The target is the mRNA nuclease HepT from Shewanella oneidensis.

Target sequence: MNDIIINKIATIKRCIKRIQQVYGDGSQFKQDFTLQDSVILNLQRCCEACIDIANHINRQQQLGIPQSSRDSFTLLAQNNLITQPLSDNLKKMVGLRNIAVHDYQELNLDIVVHVVQHHLEDFEQFIDVIKAE

Starting minibinder sequence: SDEEQATADLLRDHLTHKIAEWRRANGGSQDKKAAFASIGATIKTQPPELRRIAFRVLRELLQ

Predicted structure:
Amino acid sequence: MNDIIINKIATIKRCIKRIQQVYGDGSQFKQDFTLQDSVILNLQRCCEACIDIANHINRQQQLGIPQSSRDSFTLLAQNNLITQPLSDNLKKMVGLRNIAVHDYQELNLDIVVHVVQHHLEDFEQFIDVIKAE
Amino acid sequence: SDEEQATADLLRDHLTHKIAEWRRANGGSQDKKAAFASIGATIKTQPPELRRIAFRVLRELLQ
């Protein structure tokens, strides 16, 4: 239980550091499939770890049975464990599951850049709130 | 679906930024047809499911 959350937090922190290291200033990202693969894998890991933490807390504190991955964050917000804006942003990250970049020059690379530039802090805010309880 | 809605929400956030960028590059223009045509051109190369969601969101944002 606490060990599970601690391990997921450590995973999220490591993944964020890896994304920042690999992405750098972003100038090489769209030209290098290896950078793209690394960033996307680590973003997916962050998203899944946040979902896992949310599901664990919902079960442990009996906040309800989530009907979906997005609902896991809704339940936390309804019970004042995270803010509504943070919940909304984390729910957007569930959309990363539909992002594919291999073999295609696609809008999804632009979405990944957008997430790296604007949404990594959502994962950090989630960790900080969960640790502060 | 739940994941489709999450994808749409992420696209809305992104496309809101793209519209603002387009307007800055075009003198603050409020021409919705021109914005749709320009931004839509970048969407057309995507896989069918992502295209459908992205055009729906773009249309909603530019109503």

All structures and outcomes here are computed predictions of the interface and its quality, with no experimental measurement behind them.

The first design makes the substitution Q5E in helix 1 of the binder, where Gln5 rests against the target's Arg70. The change is predicted to destabilize the complex, so the starting sequence remains the baseline. Glu5 forms a salt bridge with Arg70, but the binder's Glu3 loses its own with target Arg97. Since Arg70 already pairs with the binder's Asp2 and Asp9, another acid may add too little to offset losses elsewhere.

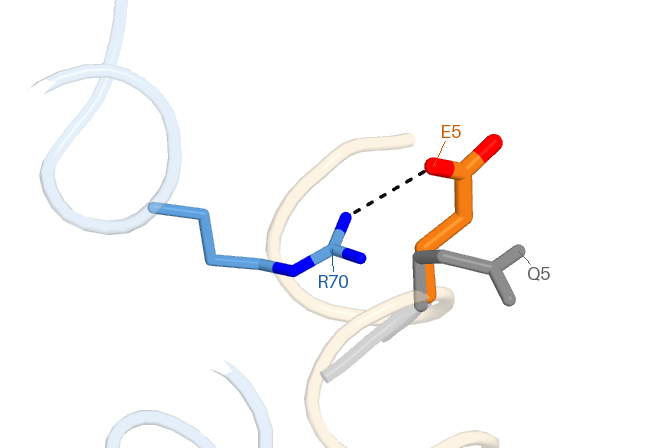
Q5E beside target Arg70, with the old side chain in gray, the new one in orange and the target residue in blue. Dashes in these pictures mark polar contacts in a single prediction; only those that persist from model to model count as bonds in the text.

D13Q replaces the binder's Asp13, a helix 1 residue that makes a salt bridge with target Lys92 and hydrogen bonds with target His114 and His119. The prediction is a less stable complex, and the baseline stands. No reliable binding arrangement emerges, so Gln13 has no contacts to inspect. Glutamine can form hydrogen bonds but carries no charge, which suggests that the pairing with Lys92 matters.

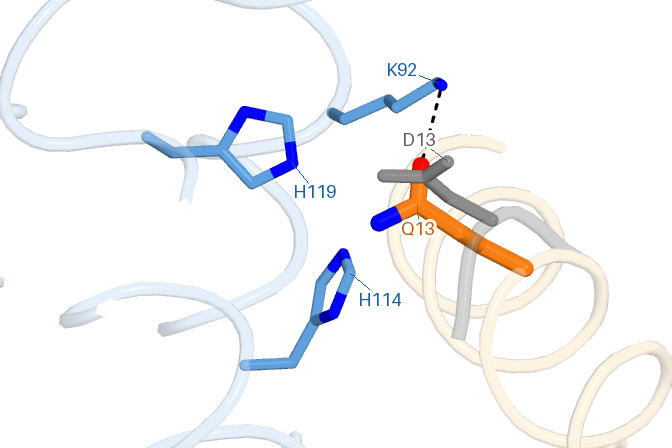
D13Q with target Lys92, His114 and His119.

At the same position, D13E lengthens by one methylene the acid that meets target Lys92, His114 and His119. This is predicted to stabilize the complex slightly, and the design becomes the baseline. Glu13 keeps the salt bridge and the hydrogen bonds, and also lies against His114. The longer side chain plausibly adds a little packing while holding the carboxylate near the same partners.

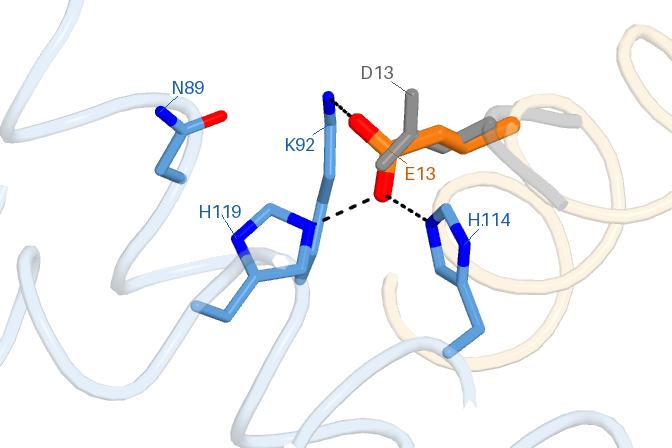
D13E among target Asn89, Lys92, His114 and His119.

In binder helix 2, T45K alters a threonine that hydrogen bonds to target Gln105 through both its side chain and its backbone. Predicted stability is essentially unchanged, and Thr45 stays. Lys45 only grazes Gln105, while the binder's neighboring Gln46 comes to rest against that residue. Either the threonine's hydrogen bonds contribute little, or the new contacts nearby compensate for them.

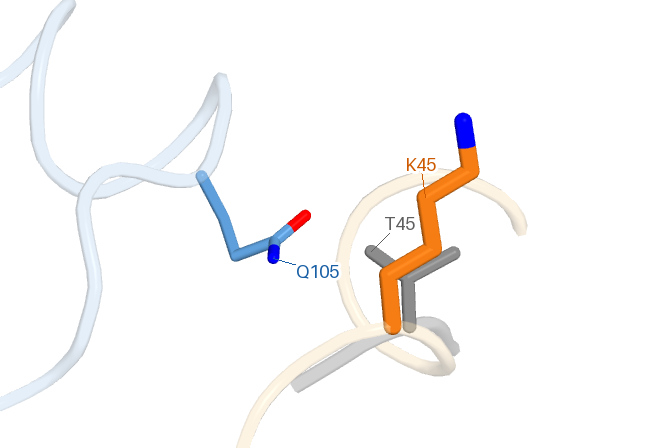
T45K next to target Gln105.

E3D shortens Glu3, near the start of binder helix 1, which lies along target Arg97 and forms a salt bridge with it. The complex is predicted to be about as stable as the baseline, and the substitution is not kept. Asp3 retains the salt bridge and has a backbone hydrogen bond to target Asn98. The length of an acid seems to matter little at this site.

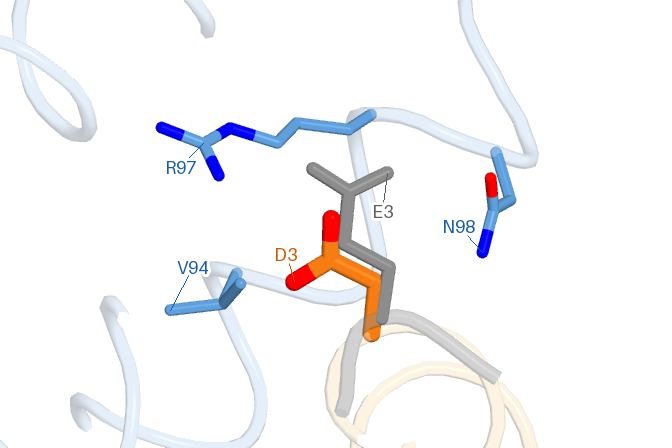
E3D with target Val94, Arg97 and Asn98.

D2Y puts an aromatic ring in place of the binder's Asp2, which hydrogen bonds to target Ser68 and pairs with the charge of target Arg70. It is predicted to destabilize the complex and is set aside. Tyr2 spreads over target Ser68, Ser69, Arg70 and Val94 and hydrogen bonds to the Arg70 backbone. However, the salt bridge is gone, and the binder's Gln5 and Ala6 lose touch with Arg70. Broader contact apparently cannot replace a small, well-placed acid here.

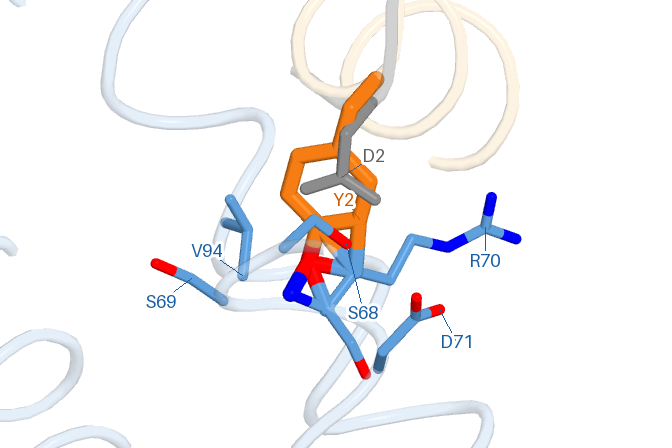
D2Y near target Ser68, Ser69, Arg70, Asp71 and Val94.

With E13T, a short, neutral, branched side chain replaces the binder glutamate that links target Lys92, His114 and His119. Destabilization is predicted, so Glu13 remains. The modelled binder has no dependable placement on the target. Threonine and glutamine differ in size and shape, yet both fare worse than an acid, making the missing negative charge the likeliest common cause.

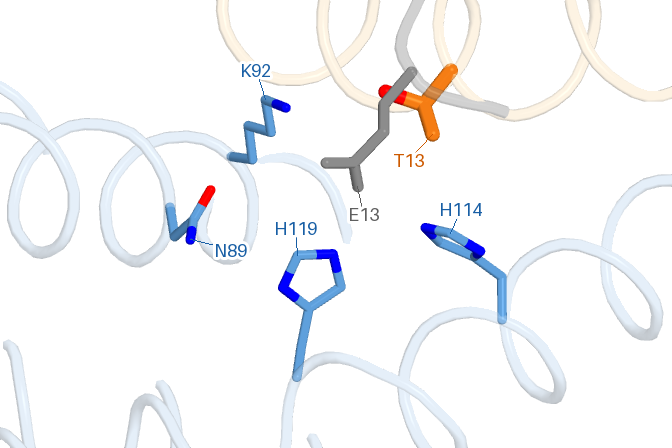
E13T with target Asn89, Lys92, His114 and His119.

T7L changes Thr7 in binder helix 1, which hydrogen bonds to target Asn98 and to the backbone of target Gly95. The substitution is predicted neither to stabilize nor to destabilize the complex appreciably, and the baseline keeps threonine. Leu7 makes only glancing contact with target Gly95 and Ile111, while the binder's Leu10 settles against Gly95. The Thr7 hydrogen bonds appear dispensable, perhaps because small adjustments along the helix make up for them.

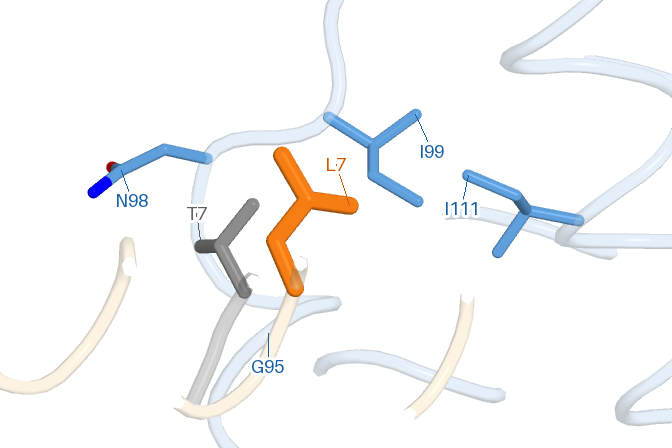
T7L among target Gly95, Asn98, Ile99 and Ile111.

One residue earlier, A6Y enlarges the binder's Ala6, whose methyl group sits against target Arg70 and Val94. Predicted stability falls, and alanine is retained. Tyr6 hydrogen bonds to target Asp71 and touches target Lys91 and Val94, but the binder's Asp2 loses its hydrogen bond to Ser68 and its close fit against Ser68 and Arg70. The ring probably needs more room than this spot offers and displaces the start of the helix.

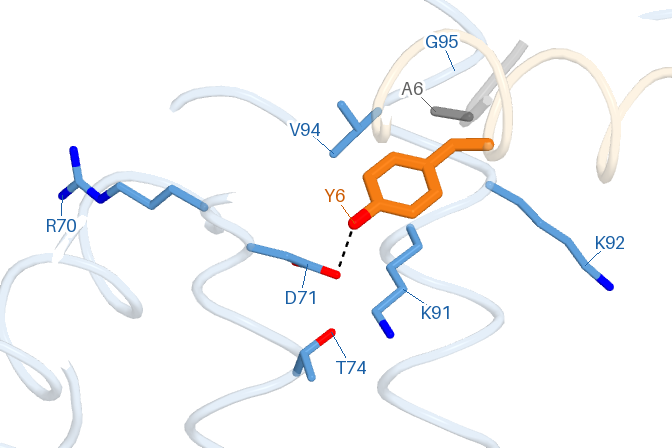
A6Y with nearby target residues, including Arg70, Asp71, Lys91 and Val94.

E3Q swaps acid for amide in the binder side chain that forms a salt bridge with target Arg97. The prediction is level with the baseline, which stays as it is. Gln3 lies against target Val94, Arg97 and Asn98 and hydrogen bonds to the Val94 backbone. These contacts seem to stand in for the salt bridge, implying that position 3 does not require a charge.

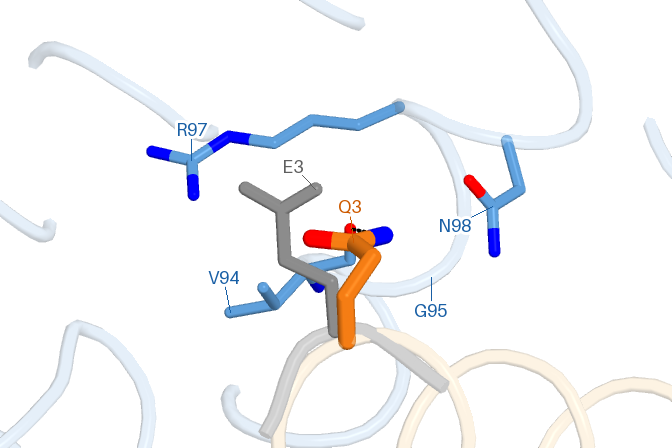
E3Q beside target Val94, Gly95, Arg97 and Asn98.

H14F exchanges one ring for another in binder helix 1, where His14 touches target Asp110 and Ile111. This design is predicted to stabilize the complex greatly and becomes the baseline, now carrying D13E and H14F. Phe14 keeps those neighbors and also reaches target Leu107 and His114. Its larger, nonpolar ring likely covers the hydrophobic surface of Leu107 and Ile111 more fully, without the cost of burying histidine's polar nitrogens.

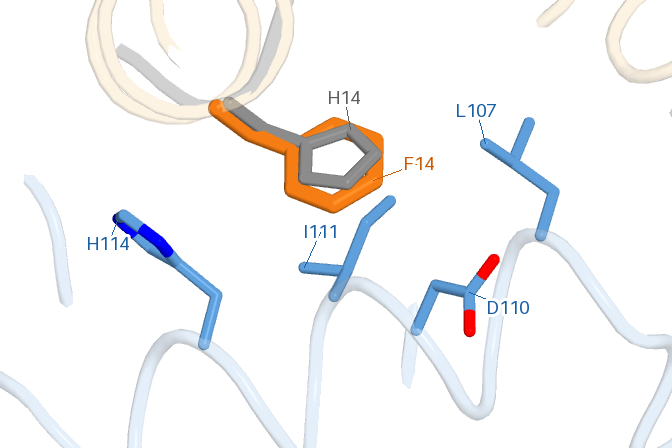
H14F with target Leu107, Asp110, Ile111 and His114.

F14R introduces a long, positively charged side chain where the binder's Phe14 contacts target Leu107, Asp110, Ile111 and His114. A large destabilization is predicted, and phenylalanine stays. The prediction gives no trustworthy bound structure. Although arginine could in principle pair with Asp110, losing the ring and bringing a charge onto a largely hydrophobic patch probably costs much more.

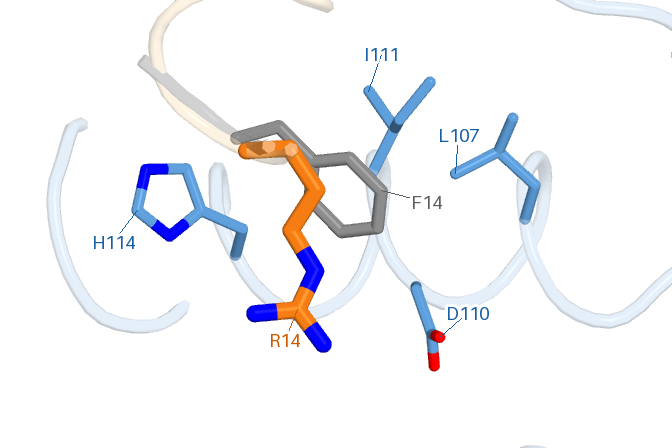
F14R with target Leu107, Asp110, Ile111 and His114.

E3L places a hydrophobic residue at binder position 3, where the baseline glutamate has a salt bridge to target Arg97. The complex is predicted to gain slightly in stability, and Leu3 is carried forward. It nestles against target Arg97 and Asn98, although the binder's Thr7 gives up its hydrogen bond to the target's Gly95 backbone. With aspartate and glutamine both matching glutamate, nonpolar contact here may be worth a little more than their polar interactions.

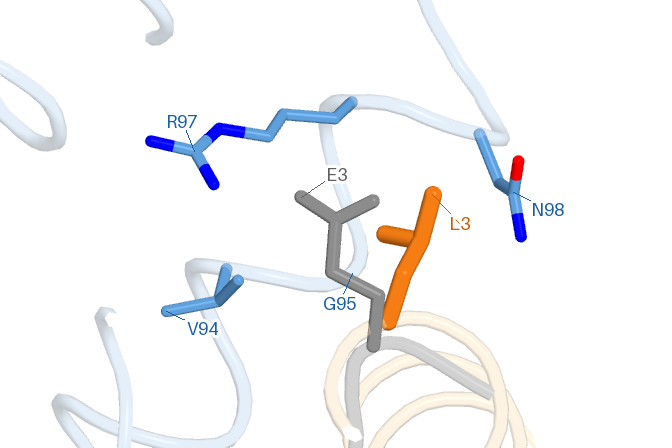
E3L near target Val94, Gly95, Arg97 and Asn98.

In F14N, a small, neutral amide replaces the binder ring that spans target Leu107, Asp110, Ile111 and His114. It is predicted to destabilize the complex, leaving the baseline in place. The binder sits differently on the target, and Asn14 contacts only Leu107. Together with the histidine and arginine results, this suggests that the site prefers a side chain that is both large and nonpolar.

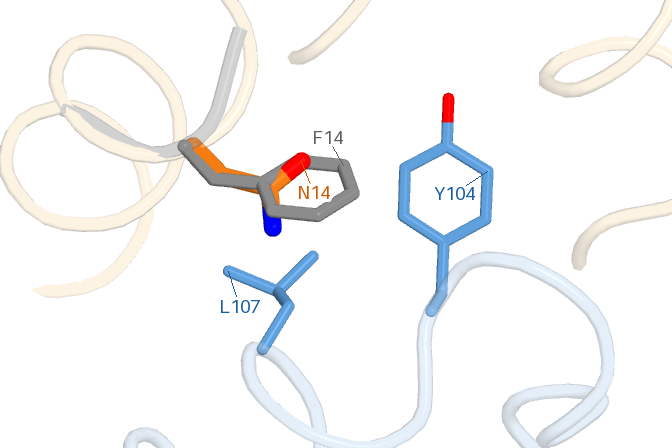
F14N with target Tyr104 and Leu107, the old binder superimposed on the new binding arrangement.

Q46A trims Gln46, in the loop after binder helix 2, which hydrogen bonds to target Gln105 and Asn108 and leans on target Leu107. The substitution is predicted to stabilize the complex and joins the baseline. Ala46 keeps only the Leu107 contact, but the binder's Leu10, Leu11 and Thr42 gain contacts with target Val115, Ile111 and Glu106, respectively. A smaller side chain may let the helices seat more closely, outweighing the lost hydrogen bonds.

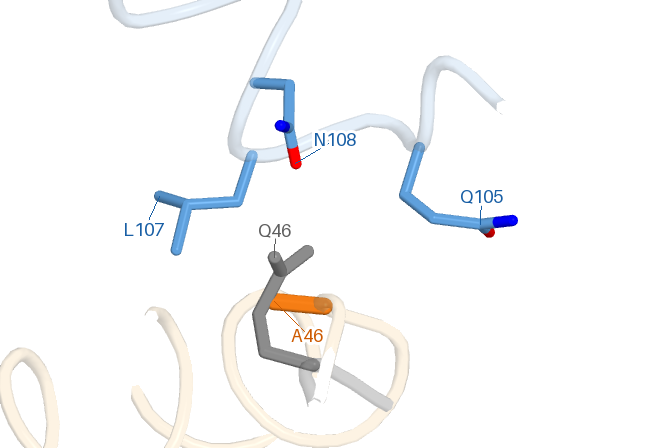
Q46A beside target Gln105, Leu107 and Asn108.

The best design overall combines E3L, D13E, H14F and Q46A. Its interface is modelled with confidence, and its complex is predicted to be far more stable than the starting one.

Final sequence: SDLEQATADLLREFLTHKIAEWRRANGGSQDKKAAFASIGATIKTAPPELRRIAFRVLRELLQ

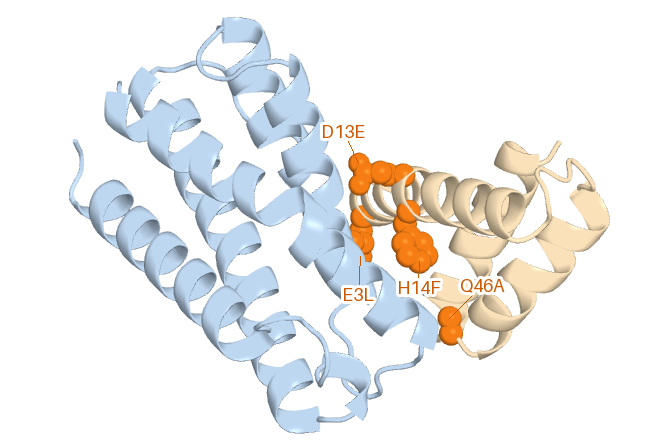
The whole final complex, with the target in pale blue, the binder in pale orange and the side chains changed by E3L, D13E, H14F and Q46A as orange spheres.

Against HepT, the predictions favor an interface carried mainly by binder helix 1, with neighboring anchors of different chemistry. Position 14 does best with a large nonpolar ring over target Leu107 and Ile111, and phenylalanine there gives the largest gain. Position 13 calls for an acid facing target Lys92, His114 and His119, with glutamate slightly ahead of aspartate. At the start of the helix, the favored residues are aspartate at position 2 for target Ser68 and Arg70, a small alanine at position 6 and, narrowly, leucine at position 3. In the loop, alanine is preferred to glutamine at position 46. The binder's Leu10 and Leu11 supply further hydrophobic contact but are untested, while positions 7 and 45 each tolerate the one replacement tried.

The predictions argue against neutralizing binder position 13, putting arginine or asparagine at 14, placing a bulky tyrosine at 2 or 6, and adding another acid at 5. A new hydrogen bond or salt bridge does not by itself predict a more stable complex, so each substitution is best judged together with its effect on the rest of the interface.